# Side-chain edits in a minibinder modelled against a Bosea lathyri nuclease homologue

The target is a nuclease homologue from Bosea lathyri, possibly a single domain of the full protein. Its site comprises an exposed strand, a neighbouring helix and the loops around them. The binder is a 67-residue miniprotein. All structures here are computed, and every effect on binding is a prediction drawn from them rather than a measurement.

Target sequence: MVRLDGVEGPGASDVCLDETGAKWACGLQARAALHNLLAGSTLYCKPRQSLGPDQYTSRCVLGSVGGSNWTDRDLAFLLVELGWARPTGTMIERLAPYARAAQQGKLGLWRGDWSIAPPARVN

Starting binder: VRRLDAEGGWYAVVVEVDEAEVRRVREAVREAARELGMSEEELMRILREEGPEGPEYFRQIEEYPRN

Here is the predicted structure of the unmutated complex.
Amino acid sequence: MVRLDGVEGPGASDVCLDETGAKWACGLQARAALHNLLAGSTLYCKPRQSLGPDQYTSRCVLGSVGGSNWTDRDLAFLLVELGWARPTGTMIERLAPYARAAQQGKLGLWRGDWSIAPPARVN
Amino acid sequence: VRRLDAEGGWYAVVVEVDEAEVRRVREAVREAARELGMSEEELMRILREEGPEGPEYFRQIEEYPRN
Repeated sequence: MVRLDGVEGPGASDVCLDETGAKWACGLQARAALHNLLAGSTLYCKPRQSLGPDQYTSRCVLGSVGGSNWTDRDLAFLLVELGWARPTGTMIERLAPYARAAQQGKLGLWRGDWSIAPPARVN
Repeated sequence: VRRLDAEGGWYAVVVEVDEAEVRRVREAVREAARELGMSEEELMRILREEGPEGPEYFRQIEEYPRN
């Protein structure tokens, strides 16, 4: 499993609220969006931070490991800009313009102001 | 997602719809459908036919061989 450094997003089974307050499967849609971004491309990752035994966050780029304008190919930046992830920790300031753009555009989970509903309890 | 070896401290990842991904997604569909108050079949239909991000992805998941 690849974990991206400096961002967080919904879990696969998470449900969110949309702009009208209606529930939608934001976790599944986020997973589909990630898959669509990666389709036809190779993702290249470099480990950045240890989270514990056998657990690392990574920085990942699409298509190649070098070149200029790498932020246009950085997966974390792309996901934040599209509203499928938001910045955490040390990346908050660096990603803030991209997160603001996604918020202003009501993209992804920002359509409902990042409202992730808790899982229903079954009795 | 599959992890491959790489050079210069980078590693390559190939993302494809495989058996492990299908199982993970189908489990997530069950949980999300329960939260949404609909059947798994109805949620998958919505995702496959009407979702903004992933009609092709969910079509691949649904059509993946079950045997």

In the starting model, the binder's second strand pairs with target L43 and C45, while its helices surround the target helix bearing L28, R31, A32 and H35. Edits always refer to binder residues. Each variant is compared with the parent, the best design up to that point.

## 1. Y11F+A12Y

Y11F+A12Y leaves predicted affinity essentially unchanged, and the parent stays. In the binder's second strand, F11 keeps the backbone pairing with target C45 and the packing on target P47, but lacks the hydroxyl that bonded to target S58. Binder Y12 reaches target T42 as well as Y44. These differences may be minor, or may cancel.

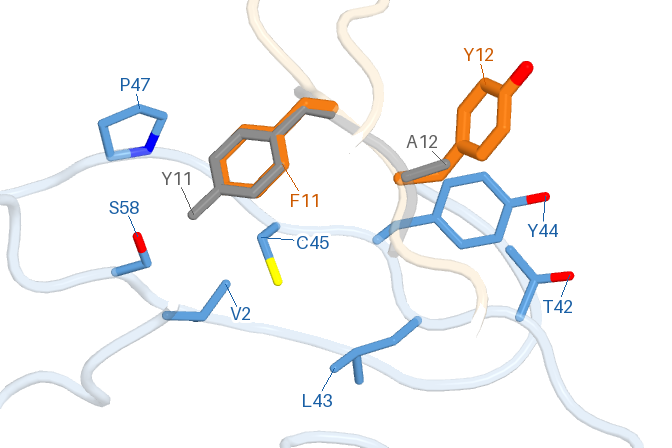
Y11F+A12Y near target T42, Y44, C45, P47 and S58, with old side chains in gray, new ones in orange and target residues in blue. Each close-up shows one of several predicted models, with close polar atoms joined by dashes; only those that persist from model to model count as bonds in the text.

## 2. V17A+E53K

Computed binding goes down with V17A+E53K. Binder loop position 17 has no persistent target contact in either form. In another loop, K53 retains the backbone hydrogen bond to target N36 but loses the glutamate's packing against target A33 and W84. That loss is the likelier cause, although the edits are not separated.

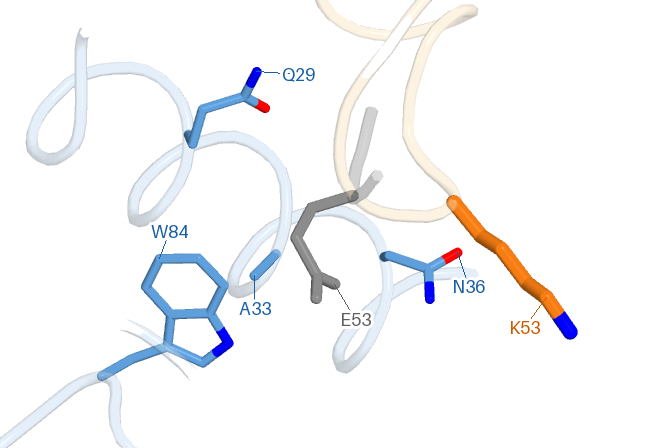
E53K beside target Q29, A33, N36 and W84.

## 3. Y57S

Y57S is predicted to diminish binding. The tyrosine, in the binder's third helix, lies across target A32 and H35, whereas serine reaches only H35. New packing by binder V13 and V25 does not compensate, suggesting that a broad ring is useful for covering this part of the target helix.

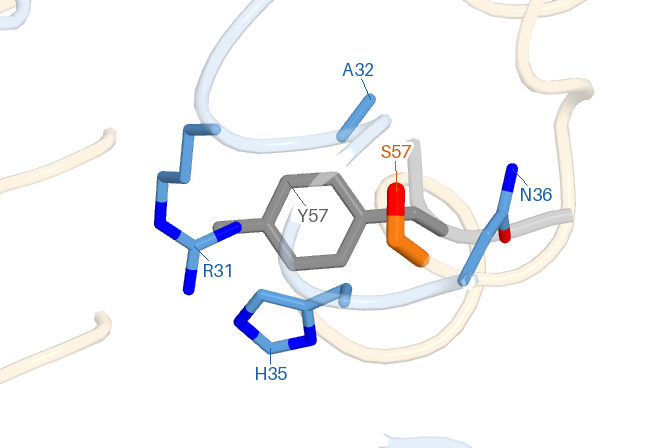
Y57S facing target R31, A32, H35 and N36.

## 4. E35R+E53S

E35R+E53S is expected to enhance affinity and becomes the parent. In the binder's first helix, position 35 trades a salt bridge with target K23 for one with target D14, hydrogen-bonds to the target S13 backbone and reaches target P119. Binder S53 keeps the backbone bond to target N36 and adds hydrogen bonds to target Q29, plausibly because a small polar residue lets the loop sit close. Either edit, or both, could supply the gain.

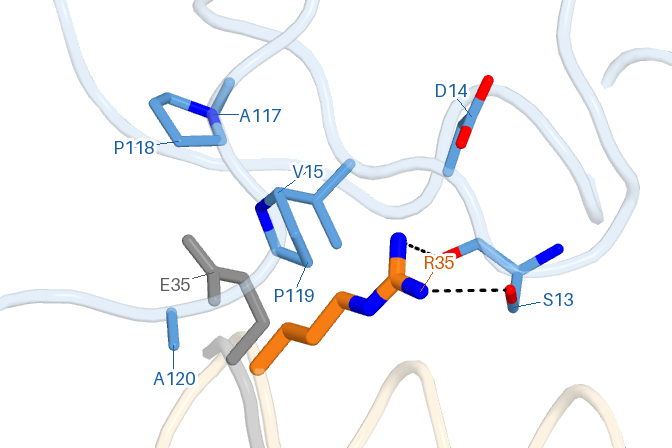
E35R among target S13, D14, V15 and P119.

## 5. Y11W+A12P+E21Y

The calculation disfavors Y11W+A12P+E21Y. Binder W11 preserves backbone pairing but loses the packing on target C45 and P47 and the bond to target S58. Binder P12 still touches target Y44, though proline generally suits strands poorly. In the binder's first helix, Y21 gives up the glutamate's salt bridge to target R31 and hydrogen bond to target H35. Any of these edits could contribute.

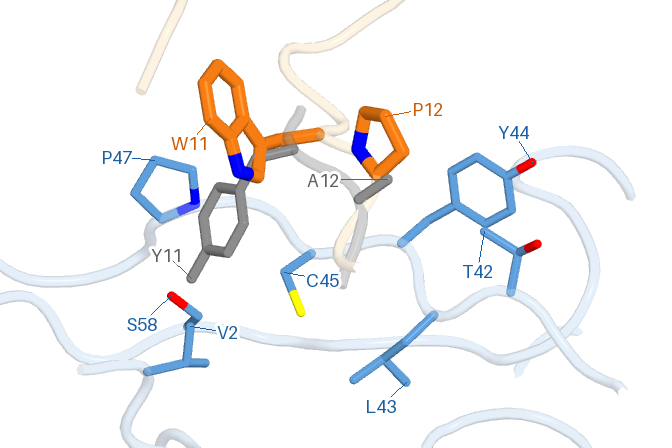
Y11W+A12P along target Y44, C45, P47 and S58.

## 6. A32R

A32R is predicted to destabilize the complex severely. The alanine, in the binder's first helix, rests against target S13. With arginine, the binder cannot be placed reliably, so its new contacts are unknown. A long, charged side chain probably fits badly in this confined spot.

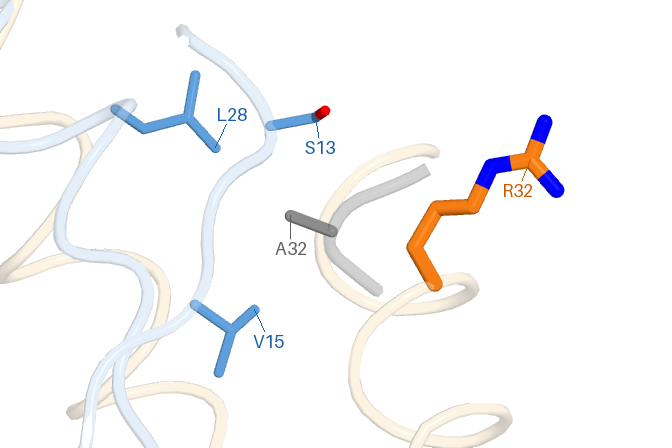
A32R overlaid on the parent's pose, near target S13, V15 and L28.

## 7. A6L

A6L is predicted to boost binding and is carried forward. Alanine in the binder's first strand makes no lasting target contact, but leucine reaches the ring of target Y44. Binder V13 also gains packing on target V2. This single edit suggests that burying more of the target tyrosine under a hydrophobic side chain is worthwhile.

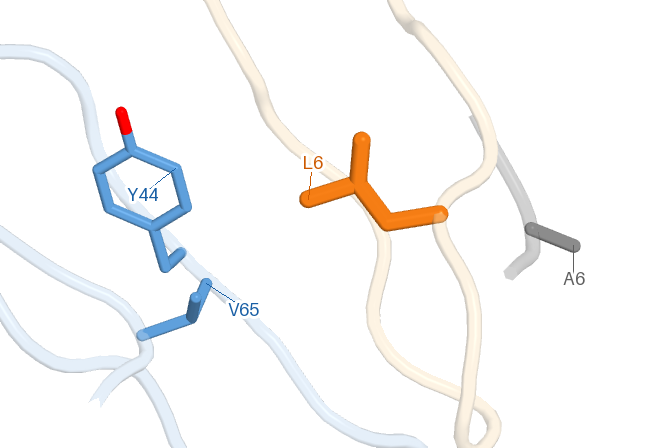
A6L near target Y44 and V65, with the previous binder overlaid on the new pose.

## 8. W10F+L43F+Y57H

With W10F+L43F+Y57H, computed binding goes down sharply. No dependable binding arrangement emerges. In the parent, binder W10 spans target Y44, C45, K46, V61 and V65, and binder Y57 covers target A32 and H35. Shrinking both rings may remove too much packing. Binder L43, in the second helix, only grazes target A25 and L28, and enlarging it could also interfere.

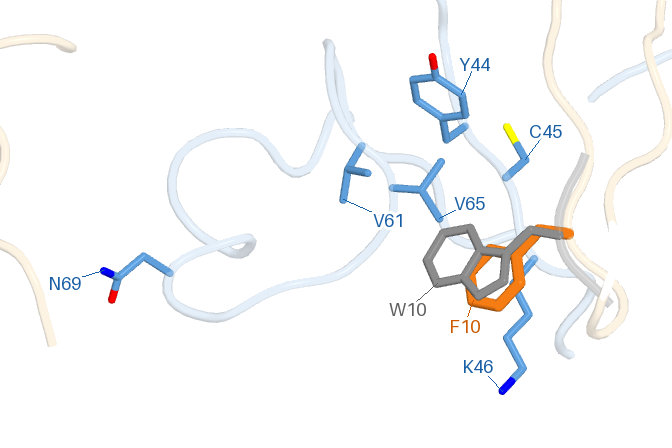
W10F against target Y44, C45, K46, V61 and V65.

## 9. E31T+L47M+G51Q

E31T+L47M+G51Q is expected to reduce affinity. Binder T31 still packs on target S13, and M47, in the binder's second helix, still meets target L28 and Q29. In the following loop, Q51 adds packing and a hydrogen bond to target Q29, while binder E21 loses hold of target H35. The contacts give no clear explanation, though replacing a flexible glycine could strain the loop.

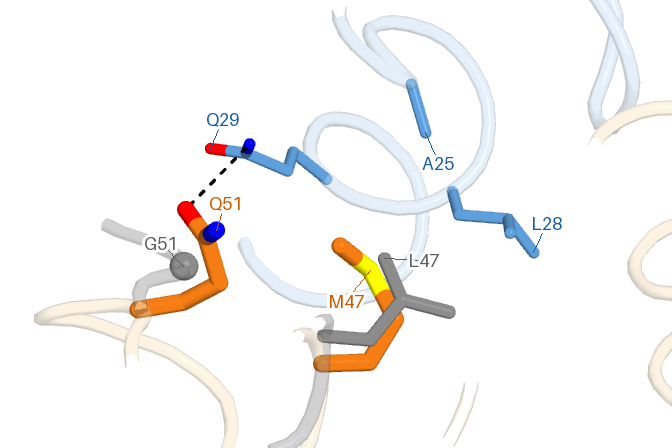
L47M+G51Q beside target A25, L28 and Q29.

## 10. V1A+A28H+R35T

V1A+A28H+R35T is favored by the calculation and becomes the parent. Binder position 1 stays clear of the target. In the binder's first helix, H28 keeps contact with target A12, adds packing on target L28 and hydrogen-bonds to target S13. Binder T35 gives up the salt bridge to target D14, but retains packing on target V15 and P119 and bonds to the target A120 backbone. Binder E31 also regains its starting hydrogen bond to target S13. The salt bridge thus appears dispensable here, but no single edit can be credited.

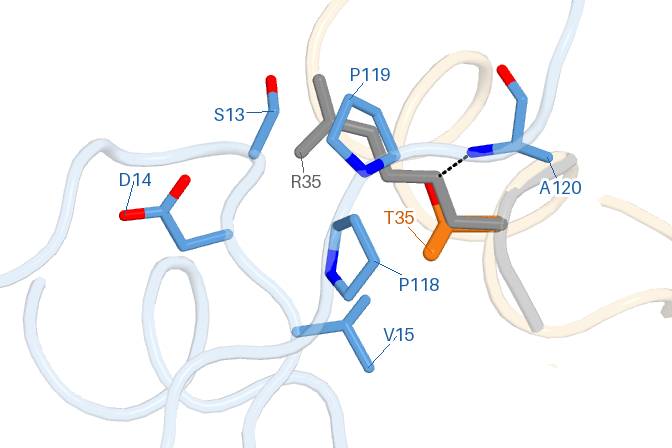
R35T among target D14, V15, P119 and A120.

## 11. E16N+P52A+F58V

E16N+P52A+F58V is predicted to destabilize the complex. Binder loop residue E16 only brushes target H35, so its replacement removes little contact. Binder A52 gains a backbone bond to target Q29 but loses the proline's packing on target W24 and Q29, and neighbouring S53 loses some of its bonding to Q29. In the binder's third helix, V58 falls short of target L28 and A32, which phenylalanine covered. Lost hydrophobic packing is a plausible cause.

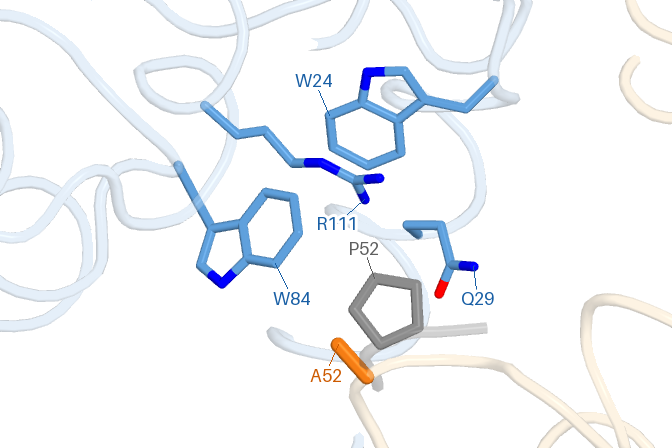
P52A near target W24, Q29, W84 and R111.

## 12. V25Y+A32Y

The pair V25Y+A32Y is predicted to diminish binding. Both edits lie in the binder's first helix, where Y25 makes only marginal contact with target L28. Binder Y32 packs on target V15, A25 and L28 and bonds to the target D14 backbone. However, binder V29 loses target L28, and binder E31 loses target S13. The added bulk may displace its neighbours, consistent with the result for A32R.

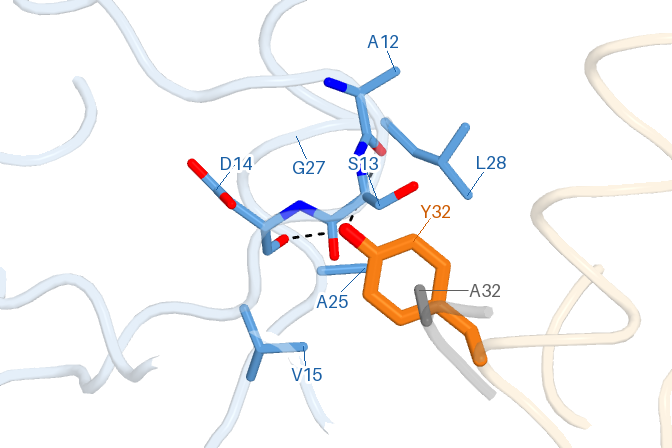
A32Y among target D14, V15, A25 and L28.

## 13. L47D+P52Q

L47D+P52Q is strongly disfavored by the calculation. The modelling yields no trustworthy placement of the binder. In the parent, binder L47 packs on target L28 and Q29, and binder P52 on target W24 and Q29. Aspartate would put a charge against a hydrophobic surface, and glutamine would remove the loop's rigid ring; either could be damaging.

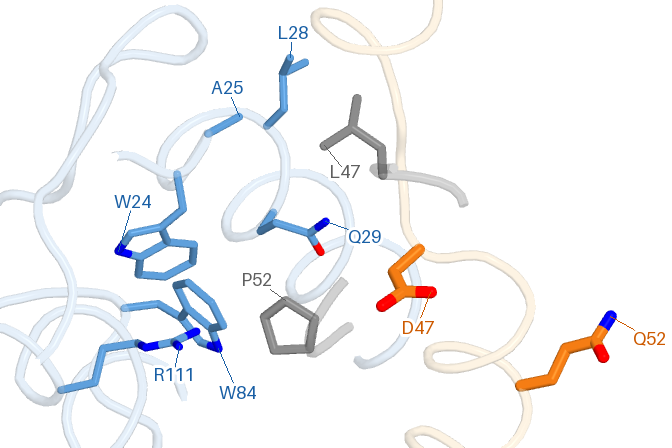
L47D+P52Q overlaid on the parent's pose, near target W24, L28 and Q29.

## 14. R3Y+A12R+Y57D

R3Y+A12R+Y57D is expected to reduce affinity greatly. Y3, near the binder's amino terminus, gains packing on target V2, and binder R12 meets target T42 as well as Y44. Binder D57, however, scarcely reaches target R31 and H35 and leaves target A32, all of which the tyrosine covered. Binder V15 loses target L38, and binder E21 loses its bond to target H35. Removing the ring is a likely contributor, in line with Y57S.

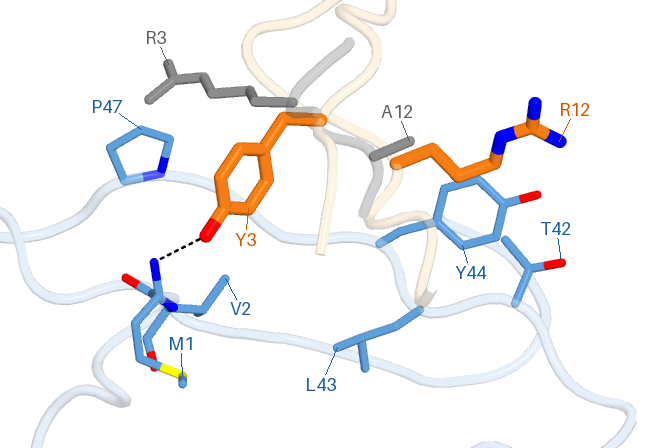
A12R and R3Y near target V2, T42 and Y44.

## 15. E21S+G51L

For E21S+G51L, computed binding goes down. Serine at binder position 21 has neither the charge nor the reach to keep the salt bridge with target R31 and the hydrogen bond to target H35. Binder L51 packs on target Q29, but binder L47 loses that contact. Both edits fall at positions also changed in earlier disfavored variants, so the cost cannot be assigned.

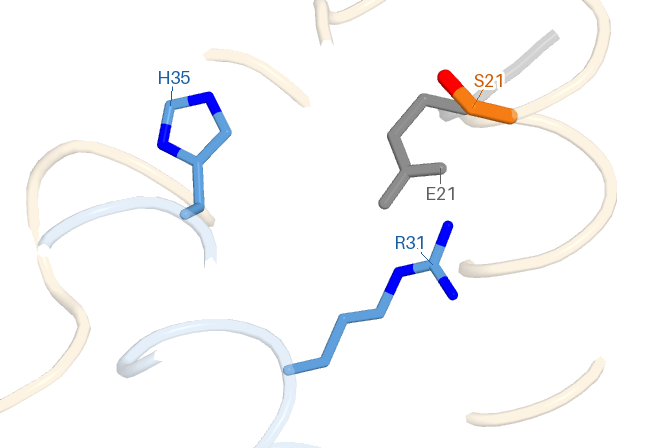
E21S facing target R31 and H35.

## 16. H28Y

H28Y has no appreciable effect on computed binding, and histidine is retained. The tyrosine keeps the packing on target A12 and L28 and extends it to target S13 and R31, but loses the hydrogen bond to S13. Wider packing may offset the missing bond.

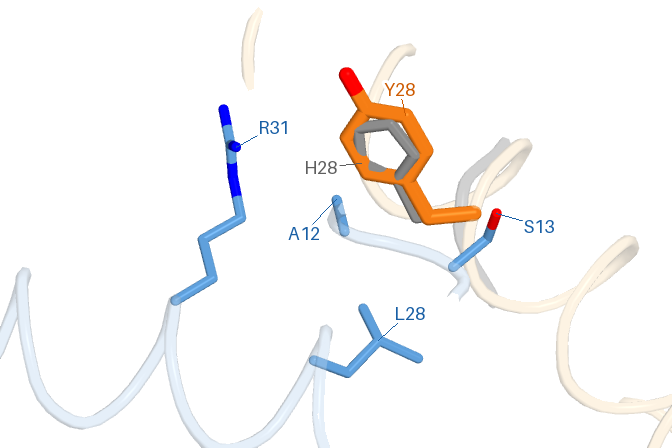
H28Y among target A12, S13, L28 and R31.

## 17. R24H

Predicted affinity holds about level with R24H, so the parent is kept. In the binder's first helix, histidine replaces a positive charge close to target R31 and packs against that residue, while binder H28 loses contact with target L28. The apparent repulsion may cost little, or its relief may be balanced by the lost packing.

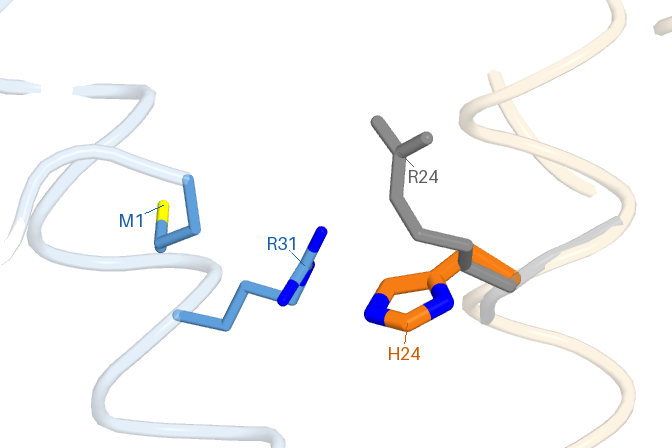
R24H near target M1 and R31.

## Final design and what the target favors

The best design is variant 10, which carries V1A+A6L+A28H+E35T+E53S relative to the start. It is predicted to bind far better than the starting design, and its interface is modelled with confidence.

Final binder: ARRLDLEGGWYAVVVEVDEAEVRRVREHVREAARTLGMSEEELMRILREEGPSGPEYFRQIEEYPRN

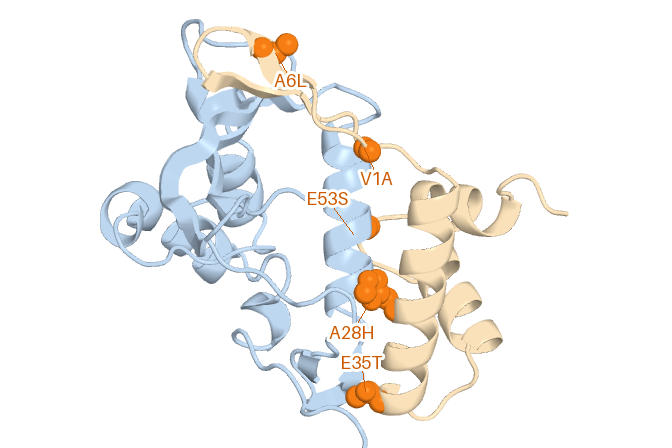
The final complex, with the target in pale blue, the binder in pale orange and side chains that differ from the start as orange spheres.

Along the target strand, the predictions favor backbone pairing with L43 and C45, supported by hydrophobic cover around Y44. Binder W10 provides broad packing, and leucine at binder position 6 is the one improvement isolated by a single edit. Tyrosine or phenylalanine appears acceptable at binder position 11.

On the target helix, the predictions favor an aromatic ring at binder position 57, over target A32 and H35. Grouped edits also support keeping binder L47 and F58 against target L28, binder P52 against target W24, and binder E21 beside target R31 and H35. Small polar residues, binder S53 and T35, appear suited to bonding with target Q29 and the target A120 backbone, respectively. Histidine and tyrosine serve about equally at binder position 28.

The calculations argue against bulk at binder position 32 and against short side chains at position 57. Less directly, they caution against a charge at binder position 47 and against replacing binder G51. Added contacts alone do not ensure better predicted binding, particularly when neighbouring residues lose theirs.